The target was a gammaproteobacterial 3-oxoacyl-ACP synthase.

Target sequence: MARMLAVDPPLVREAAARPEFGIRAIGNYLPSGRIDCEALARRLDVSDYTLRSKIGFDSLAQKSGDEDTSDMAVAAIRDLLDRVDVQPTEIDCLAVVTQNPDNFGIPQVSALVHGKLDWPETVAAFDISLGCSGYVYALAIVSGFLLAQNGRRGVLVTADPYSKIVDPEDRGTALIFGDAATATLIERGAPWRIGASDFGTAGSMSASLAVDGQRRFRMHGKDVARFCMRAIPRSIGRTLSKNGLSIDQIGMVVLHQGSRFIVDGIASELGATGKTPFSAVTIGNTSSSSIPLALSGLLDEADEQSTDTFVLSSFGVGMSWASTVIKRHRGDSPNDRATPLGGRL

Starting minibinder sequence: GLSVEVEVNLDDDDEFDIRINIDDDGQITERVFMLSTDEDDEEPPITMNPGDQVATTKGNKLKIVSDSFELKIKLKKDDDGEIEADIDLKEKN

Modelled complex:
């Protein structure tokens, strides 16, 4: 038997509108140096199958010896600021994702960058010590920092030149890593809204991707591939569920550009072959920069291609991973946010 | 109809890499697996299964089962280092 309650003025419970942070623009920096992967594979006695079908890179972007991580970060930020009308006094925080800092990390790269740009003392500057998983983690970290501080804008930098730790004689790593940097403007109310995310860590696998006693990066590629092909599709599935989406509603799946075999394997497990690009062919695995580099050109073209949603999934050293969705928030008119999101690659 | 194309390679670590293209009445899936040359290796299956497909692996063997088909693959490396593949495809319905 239902009992009718005397109703006061309707209990109007507006769900507290949480500030929605999103991606407004992406700036890029690609060094001009290139390693020729075919020539290097012959020198290292790496089979044509392994080079073409498993690794999948034709060339690797390489920084000059004269530049370091902070220099690459500054270049990416300058490219970002050329794309937007935002003054440094309007930026609340600067986060730098890197595991290959200047000066062994003291001071933090974000402080070096802050100083080189002569930015205001009001900018909170910090580093995030994550590798290939770091971009999607940092989307959440920067958004959370901004929320907690009632801020509006953060600059998220990825700058992680693995050339500093790659052994050029190691078949397992020498054909994989390229150098790059990116800068993403995260802003309250930006057009590409960041959705709910999935995060994970498998610390028991930490030795699979680590530096050795001579500070050279070593990778157990088979173990990494097996783990990623198991864990990443599950992470994406949980992410889709958290956002109330299915894979067929996703326009593109943007994966960390770890290798062709890993990207193809994850795409296969998702049933998403054909909308999961492998786009890093001429630049290599740029660690935390791989997602934003792949994403920047895709976002510039999204309105013409009627693409409204992307899955982003980053993974690697840790082992760690993060997956999220970004979705186009349509404003009052199609052109009210016509500034391009990033440069072409 | 149903067609299956299987590509098998040995990698530099002497393991089988398998790419499988399945065209099931125009519904195309690509599956990617790694199998050991050691028949005794046990690997957990690499799944998230597209549609109704369930894959299992054990050592040098792979099985994919769906509502419409069952595919079994057994790989061997012969004494000359060449790949031998036993492929059994069974349609359902």
């Amino acid at each position: 038997m239902a009992r009718m309650l005397a109703v006061d003025p309707p209990l109007v419970r507006e769900a507290a509108a949480r500030p929605e942070f999103g991606i407004r623009a992406i700036g890029n920096y690609l060094p001009s140096g290139r390693i020729d992967c075919e020539a290097l594979a012959r020198r290292l006695d790496v089979s044509d199958y392994t080079l073409r079908s498993k690794i999948g890179f034709d060339s690797l972007a390489q920084k000059s010896g004269d530049e370091d991580t902070s220099d690459m970060a500054v270049a990416a930020i300058r490219d970002l600021l050329d794309r937007v009308d935002v003054q440094p006094t309007e930026i609340d925080c600067l986060a730098v994702v890197t595991q290959n800092p200047d000066n062994f990390g003291i001071p933090q790269v974000s402080a070096l960058v802050h100083g080189k740009l002569d930015w205001p003392e009001t900018v909170a500057a910090f580093d995030i010590s994550l590798g290939c998983s770091g971009y999607v983690y940092a989307l959440a970290i920067v958004s959370g920092f901004l929320l907690a501080q009632n801020g509006r804008r953060g600059v998220l930098v990825t700058a992680d030149p693995y050339s500093k730790i790659v052994d050029p004689e190691d078949r397992g790593t020498a054909l994989i890593f390229g150098d790059a940097a990116t800068a993403t403007l995260i802003e309250r109310g930006a057009p590409w809204r960041i959705g709910a995310s999935d995060f994970g860590t498998a610390g028991s696998m930490s030795a699979s991707l680590a530096v050795d006693g001579q500070r050279r990066f070593r990778m157990h590629g088979k173990d990494v591939a097996r783990f990623c092909m198991r864990a990443i599709p599950r992470s994406i599935g949980r992410t889709l569920s958290k956002n109330g989406l299915s894979i067929d509603q996703i326009g593109m799946v943007v994966l960390h550009q770890g290798s062709r075999f890993i990207v193809d394997g994850i795409a296969s497990e998702l049933g998403a072959t054909g909308k999961t690009p492998f786009s890093a062919v001429t630049i290599g695995n740029t660690s935390s920069s791989s997602i934003p580099l792949a994403l920047s050109g895709l976002l510039d073209e999204a309105d013409e291609q009627s693409t409204d949603t992307f899955v982003l999934s980053s993974f690697g050293v840790g082992m760690s991973w993060a997956s999220t969705v970004i979705k186009r928030h349509r404003g009052d008119s199609p052109n009210d946010r016509a500034t391009p999101l990033g440069g072409r690659l | 109809g149903l067609s299956v194309e299987v590509e098998v390679n040995l990698d530099d670590d002497d393991e089988f890499d398998i790419r499988i293209n399945i065209d099931d009445d125009g519904q195309i899936t690509e599956r990617v697996f790694m199998l050991s040359t050691d028949e005794d290796d046990e690997e957990p299956p690499i799944t998230m299964n597209p549609g109704d497909q369930v894959a299992t692996t054990k050592g040098n063997k792979l099985k994919i089962v769906s509502d419409s088909f069952e595919l079994k693959i057994k790989l061997k490396k012969d004494d000359d280092g060449e790949i031998e593949a036993d492929i059994d495809l069974k349609e359902k319905n």

All structures and binding outcomes described here were predicted by computation, and none was measured.

The first variant carried V32I, in strand 3 of the binder, and was a better predicted binder than the starting design. V32 had rested against the helical target residues F261, D264 and G265. Isoleucine kept these contacts and also reached target S268, to which its backbone formed a hydrogen bond. The extra carbon probably covered more of the helix surface while preserving the β-branching that suits a strand. This variant became the parent.

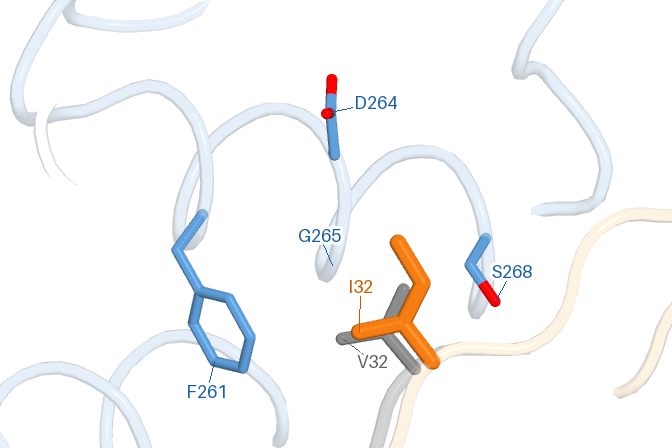
Binder substitution V32I beside target F261, D264, G265 and S268, with the old side chain in gray, the new one in orange and target residues in blue. Here and below, any dashes link polar atoms that lie close in one sampled model; the text goes by what most predictions agree on, which may be fewer bonds.

Combining N9H in strand 1 with I46D in strand 4 left predicted affinity essentially unchanged. Histidine lay against target Y49, as asparagine had. Position 46 exchanged its packing against target E269 for a backbone hydrogen bond to target R234, while binder T47 took up contact with E269, possibly offsetting the loss. The parent was retained.

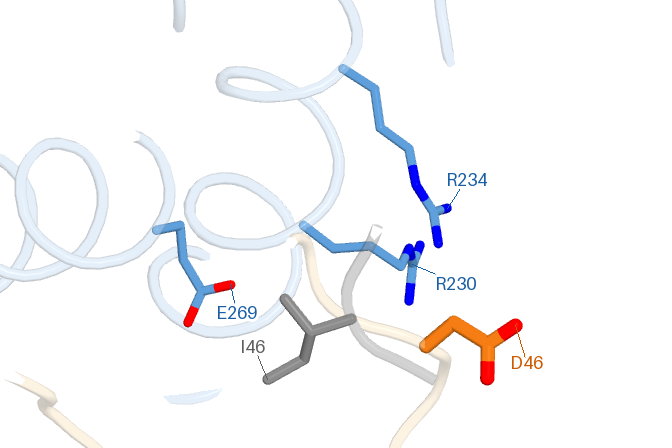
Binder substitution I46D with target R230, R234 and E269.

With M34F in strand 3 and I46N in strand 4, the modelled interface deteriorated sharply. In the parent, M34 sat among target K222, A225, R226 and F261, and I46 met target E269. The variant could not be placed reliably on the target, so its contacts were unknown, and this pair alone did not show which substitution was responsible. Both were discarded.

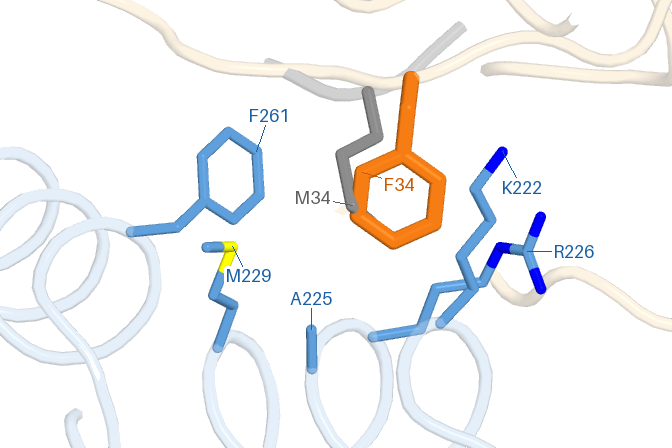
Binder substitution M34F with target K222, A225, R226, M229 and F261.

N9A made no appreciable difference to predicted binding and was not kept. Alanine still touched target Y49, like asparagine and histidine before it, suggesting that this strand 1 contact needed neither a polar group nor much bulk.

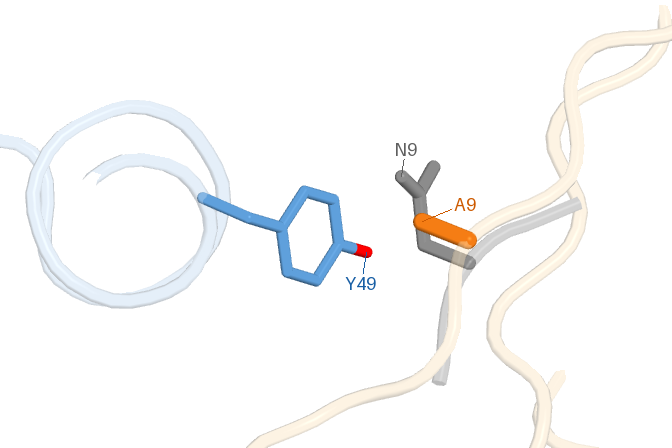
Binder substitution N9A beside target Y49.

The I32L variant was about as good a predicted binder as the parent. Leucine preserved the packing against target F261, D264 and G265 and the backbone hydrogen bond to S268, although it no longer packed against that serine. Neither this last contact nor β-branching therefore seemed essential, and an aliphatic side chain of this size appeared sufficient. I32 stayed in the parent.

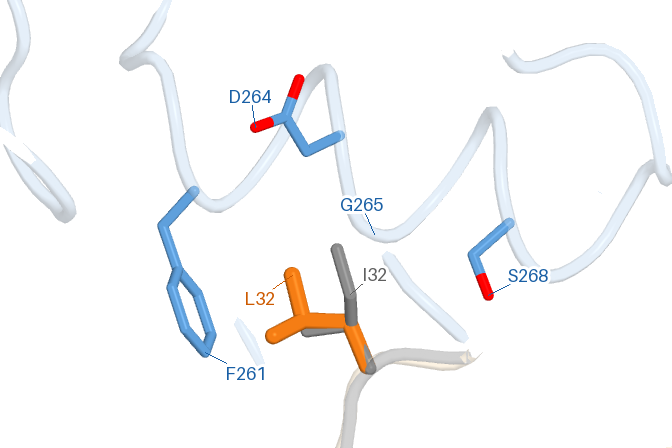
Binder substitution I32L against target F261, D264, G265 and S268.

On its own, M34F was expected to reduce affinity severely, and it was rejected. The contacts of methionine with target K222, A225, R226 and F261 gave way to a complex with no dependable binding geometry. A flexible, unbranched side chain can fit between the aliphatic stems of lysine and arginine, where a rigid ring probably could not. M34F was thus enough to account for the earlier loss alongside I46N.

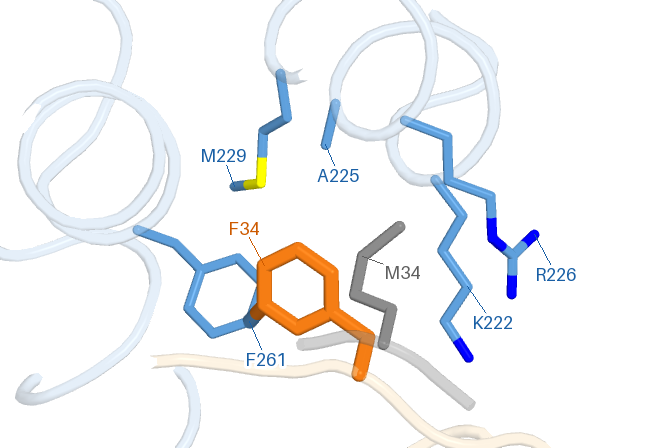
Binder substitution M34F among target K222, A225, R226, M229 and F261.

D12V, in the loop after strand 1, and D17A, in strand 2, together gave a much poorer predicted binder. Binder D12 had formed hydrogen bonds to target S47 and T50 and a salt bridge with R171. Binder D17 had hydrogen-bonded to target Y49, packed against Y49 and F261, and paired with K54. No trustworthy arrangement emerged for the variant, plausibly because nonpolar side chains could not supply those polar bonds. The two effects could not be separated, and neither substitution was kept.

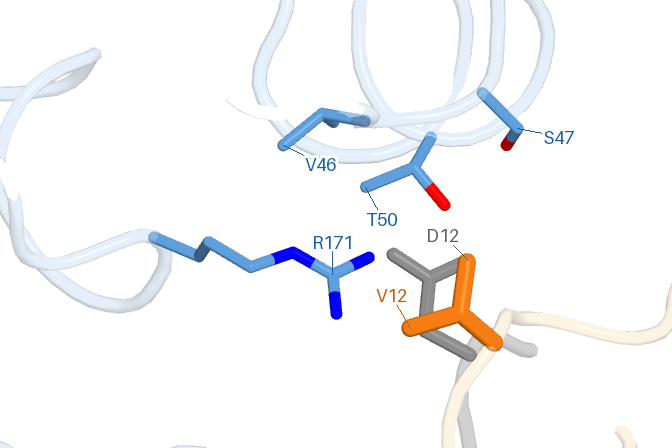
Binder substitution D12V with target V46, S47, T50 and R171.

The modelled interface deteriorated with R31L in strand 3. Arginine had only grazed target S268 and E269, and leucine grazed S268 alone, so the local contacts explained little. Elsewhere, binder D13 lost its salt bridge with target K222, and binder M48 shifted from target P233 to E269. These rearrangements, or the removal of a positive charge near E269, may have contributed. The parent kept R31.

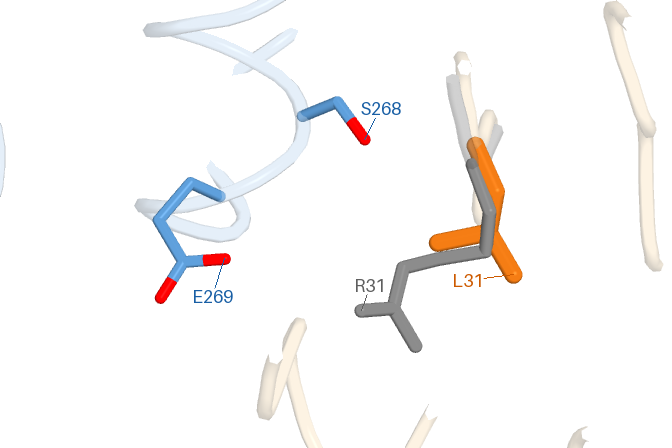
Binder substitution R31L near target S268 and E269.

M48S and P50V, both in strand 4, were together expected to enhance affinity. M48 had lain against target P233 and L270, whereas serine formed a hydrogen bond to target E269. P50 had made only glancing contact with target S268 and G271, whereas valine packed against E269. Closer engagement of this glutamate may have outweighed the lost methionine contacts, and valine generally suits a strand better than proline. Neither substitution was tested alone, and both passed into the new parent.

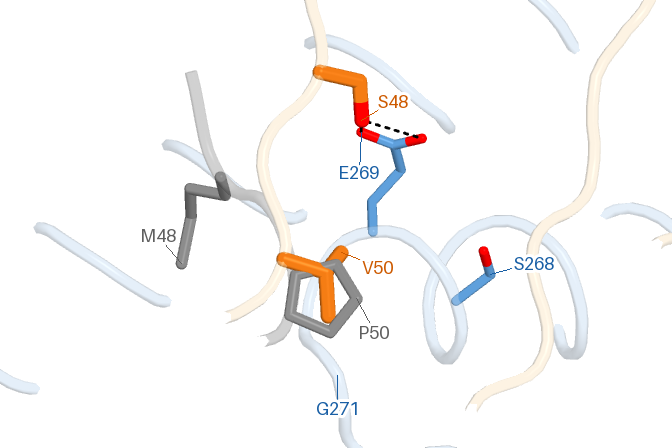
Binder substitutions M48S and P50V near target S268, E269 and G271, with the old binder superimposed on the new pose.

When D17H in strand 2 was paired with E91D in strand 8, the modelled interface improved. Histidine gave up the salt bridge to target K54 but maintained the hydrogen bond to Y49 and the packing against Y49, K54 and F261. Nearby, binder D11 gained contact with target Y49, binder D12 added a backbone hydrogen bond to target T50, and binder D13 left target K222 and formed a salt bridge with K54. Removing a carboxylate from this acidic cluster may have let its neighbours settle more favorably around the lysine. Position 91 had no persistent target contact in either form, making D17H the likelier cause, although it was not isolated. Both substitutions were carried forward.

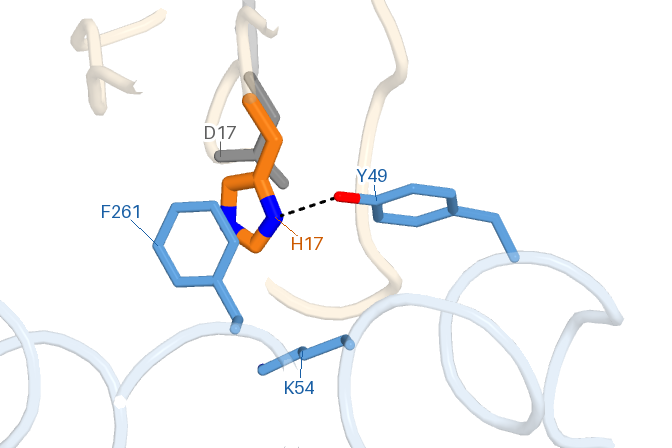
Binder substitution D17H with target Y49, K54 and F261.

Predicted affinity held steady with S3K in strand 1 and I46V in strand 4, and the parent was unchanged. Neither residue at position 3 engaged the target consistently, and valine at 46 merely brushed target R230, as isoleucine did in this parent. Both positions appeared peripheral.

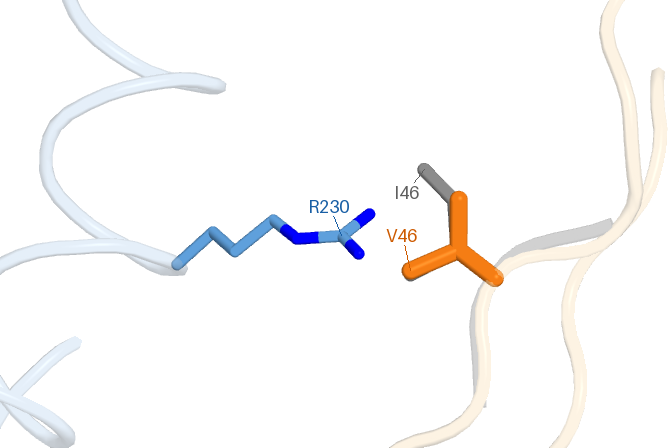
Binder substitution I46V near target R230.

Q27K, in strand 3, produced neither a better nor a poorer predicted binder and was not adopted. Glutamine and lysine both lacked lasting contact with the target, so the added charge presumably had no partner there.

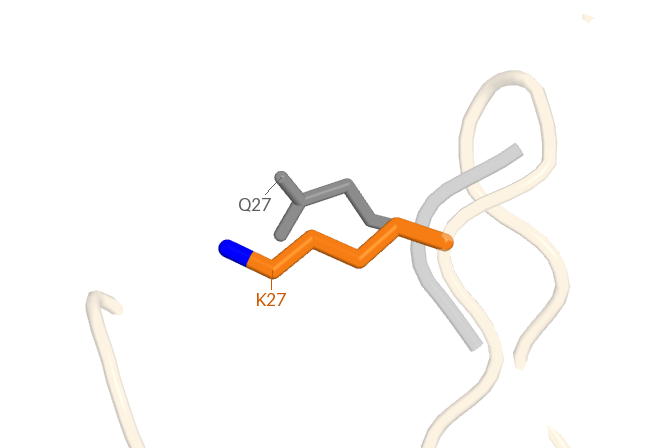
Binder substitution Q27K, with no target residue near enough to be drawn.

The combination of I32Y and M34E in strand 3 was expected to reduce affinity greatly. Binder I32 had covered target F261, D264, G265 and S268, and binder M34 the adjoining patch of K222, A225, R226 and F261. The variant's position on the target was too uncertain to assign new contacts. Tyrosine may have been too large for the close approach at G265, and glutamate may have replaced nonpolar packing poorly despite the basic residues nearby. Either could have caused the loss, and both were dropped.

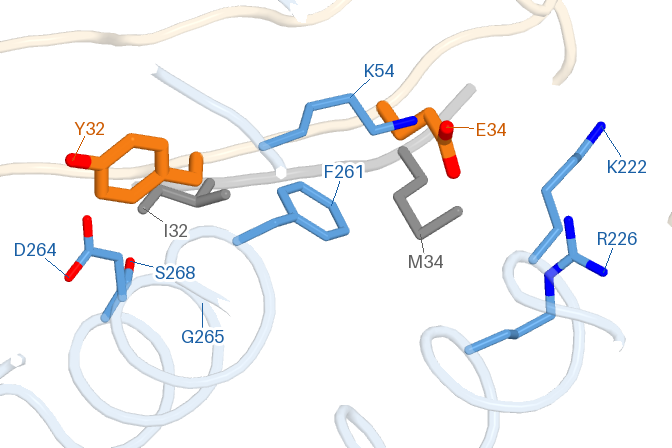
Binder substitutions I32Y and M34E with target K54, K222, R226, F261, D264, G265 and S268.

A variant bearing H17M in strand 2 and I32S in strand 3 was a far poorer predicted binder than the parent, and no reliable complex was obtained. The methionine side chain could not be expected to reproduce the hydrogen bond from H17 to target Y49, and serine offered little of the nonpolar surface that I32 laid across target F261, D264, G265 and S268. Both parent residues touched F261, so packing around that ring may have suffered from two sides, but their separate contributions remained unresolved. The parent was retained.

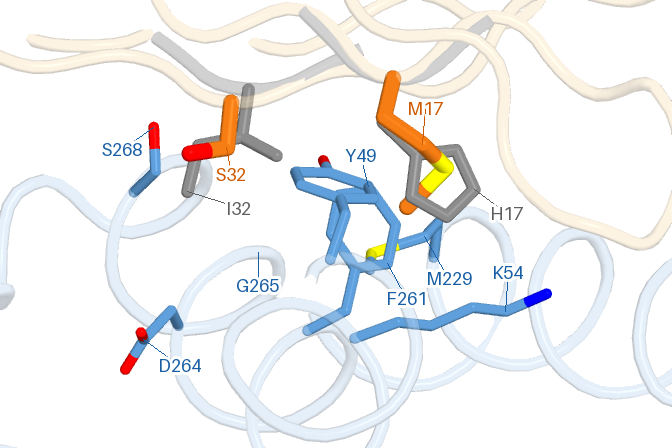
Binder substitutions H17M and I32S with target Y49, K54, M229, F261, D264, G265 and S268.

The best design overall combined D17H, V32I, M48S, P50V and E91D. It was a far better predicted binder than the starting design, and its interface was modelled with confidence.

Final sequence: GLSVEVEVNLDDDDEFHIRINIDDDGQITERIFMLSTDEDDEEPPITSNVGDQVATTKGNKLKIVSDSFELKIKLKKDDDGEIEADIDLKDKN

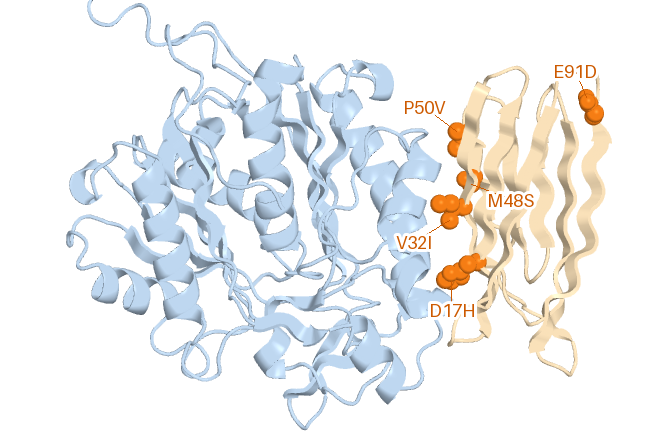
The whole final complex, with the target in pale blue, the binder in pale orange and side chains that differ from the start as orange spheres.

Taken together, the predictions favored a binder that gathered positions 17, 32 and 34 around target F261. Position 32 was best served by isoleucine or leucine, with a backbone hydrogen bond to target S268, and position 34 by a flexible methionine against target K222, A225 and R226. At position 17 they favored a side chain able to hydrogen-bond to target Y49, with histidine in the best design. Charged binder residues surrounded this core: D11 and D13 paired with target K54, D12 with R171 while also bonding to S47 and T50, E15 with K222 and R226, and R19 with D264. Binder S48 and V50, favored as a pair, engaged target E269, whereas positions 3, 9, 27 and 46 tolerated some variation. The predictions disfavored phenylalanine at 34 and, less strongly, leucine at 31. On the evidence of paired substitutions only, they also argued against tyrosine or serine at 32, glutamate at 34, and nonpolar replacements at 12 and 17.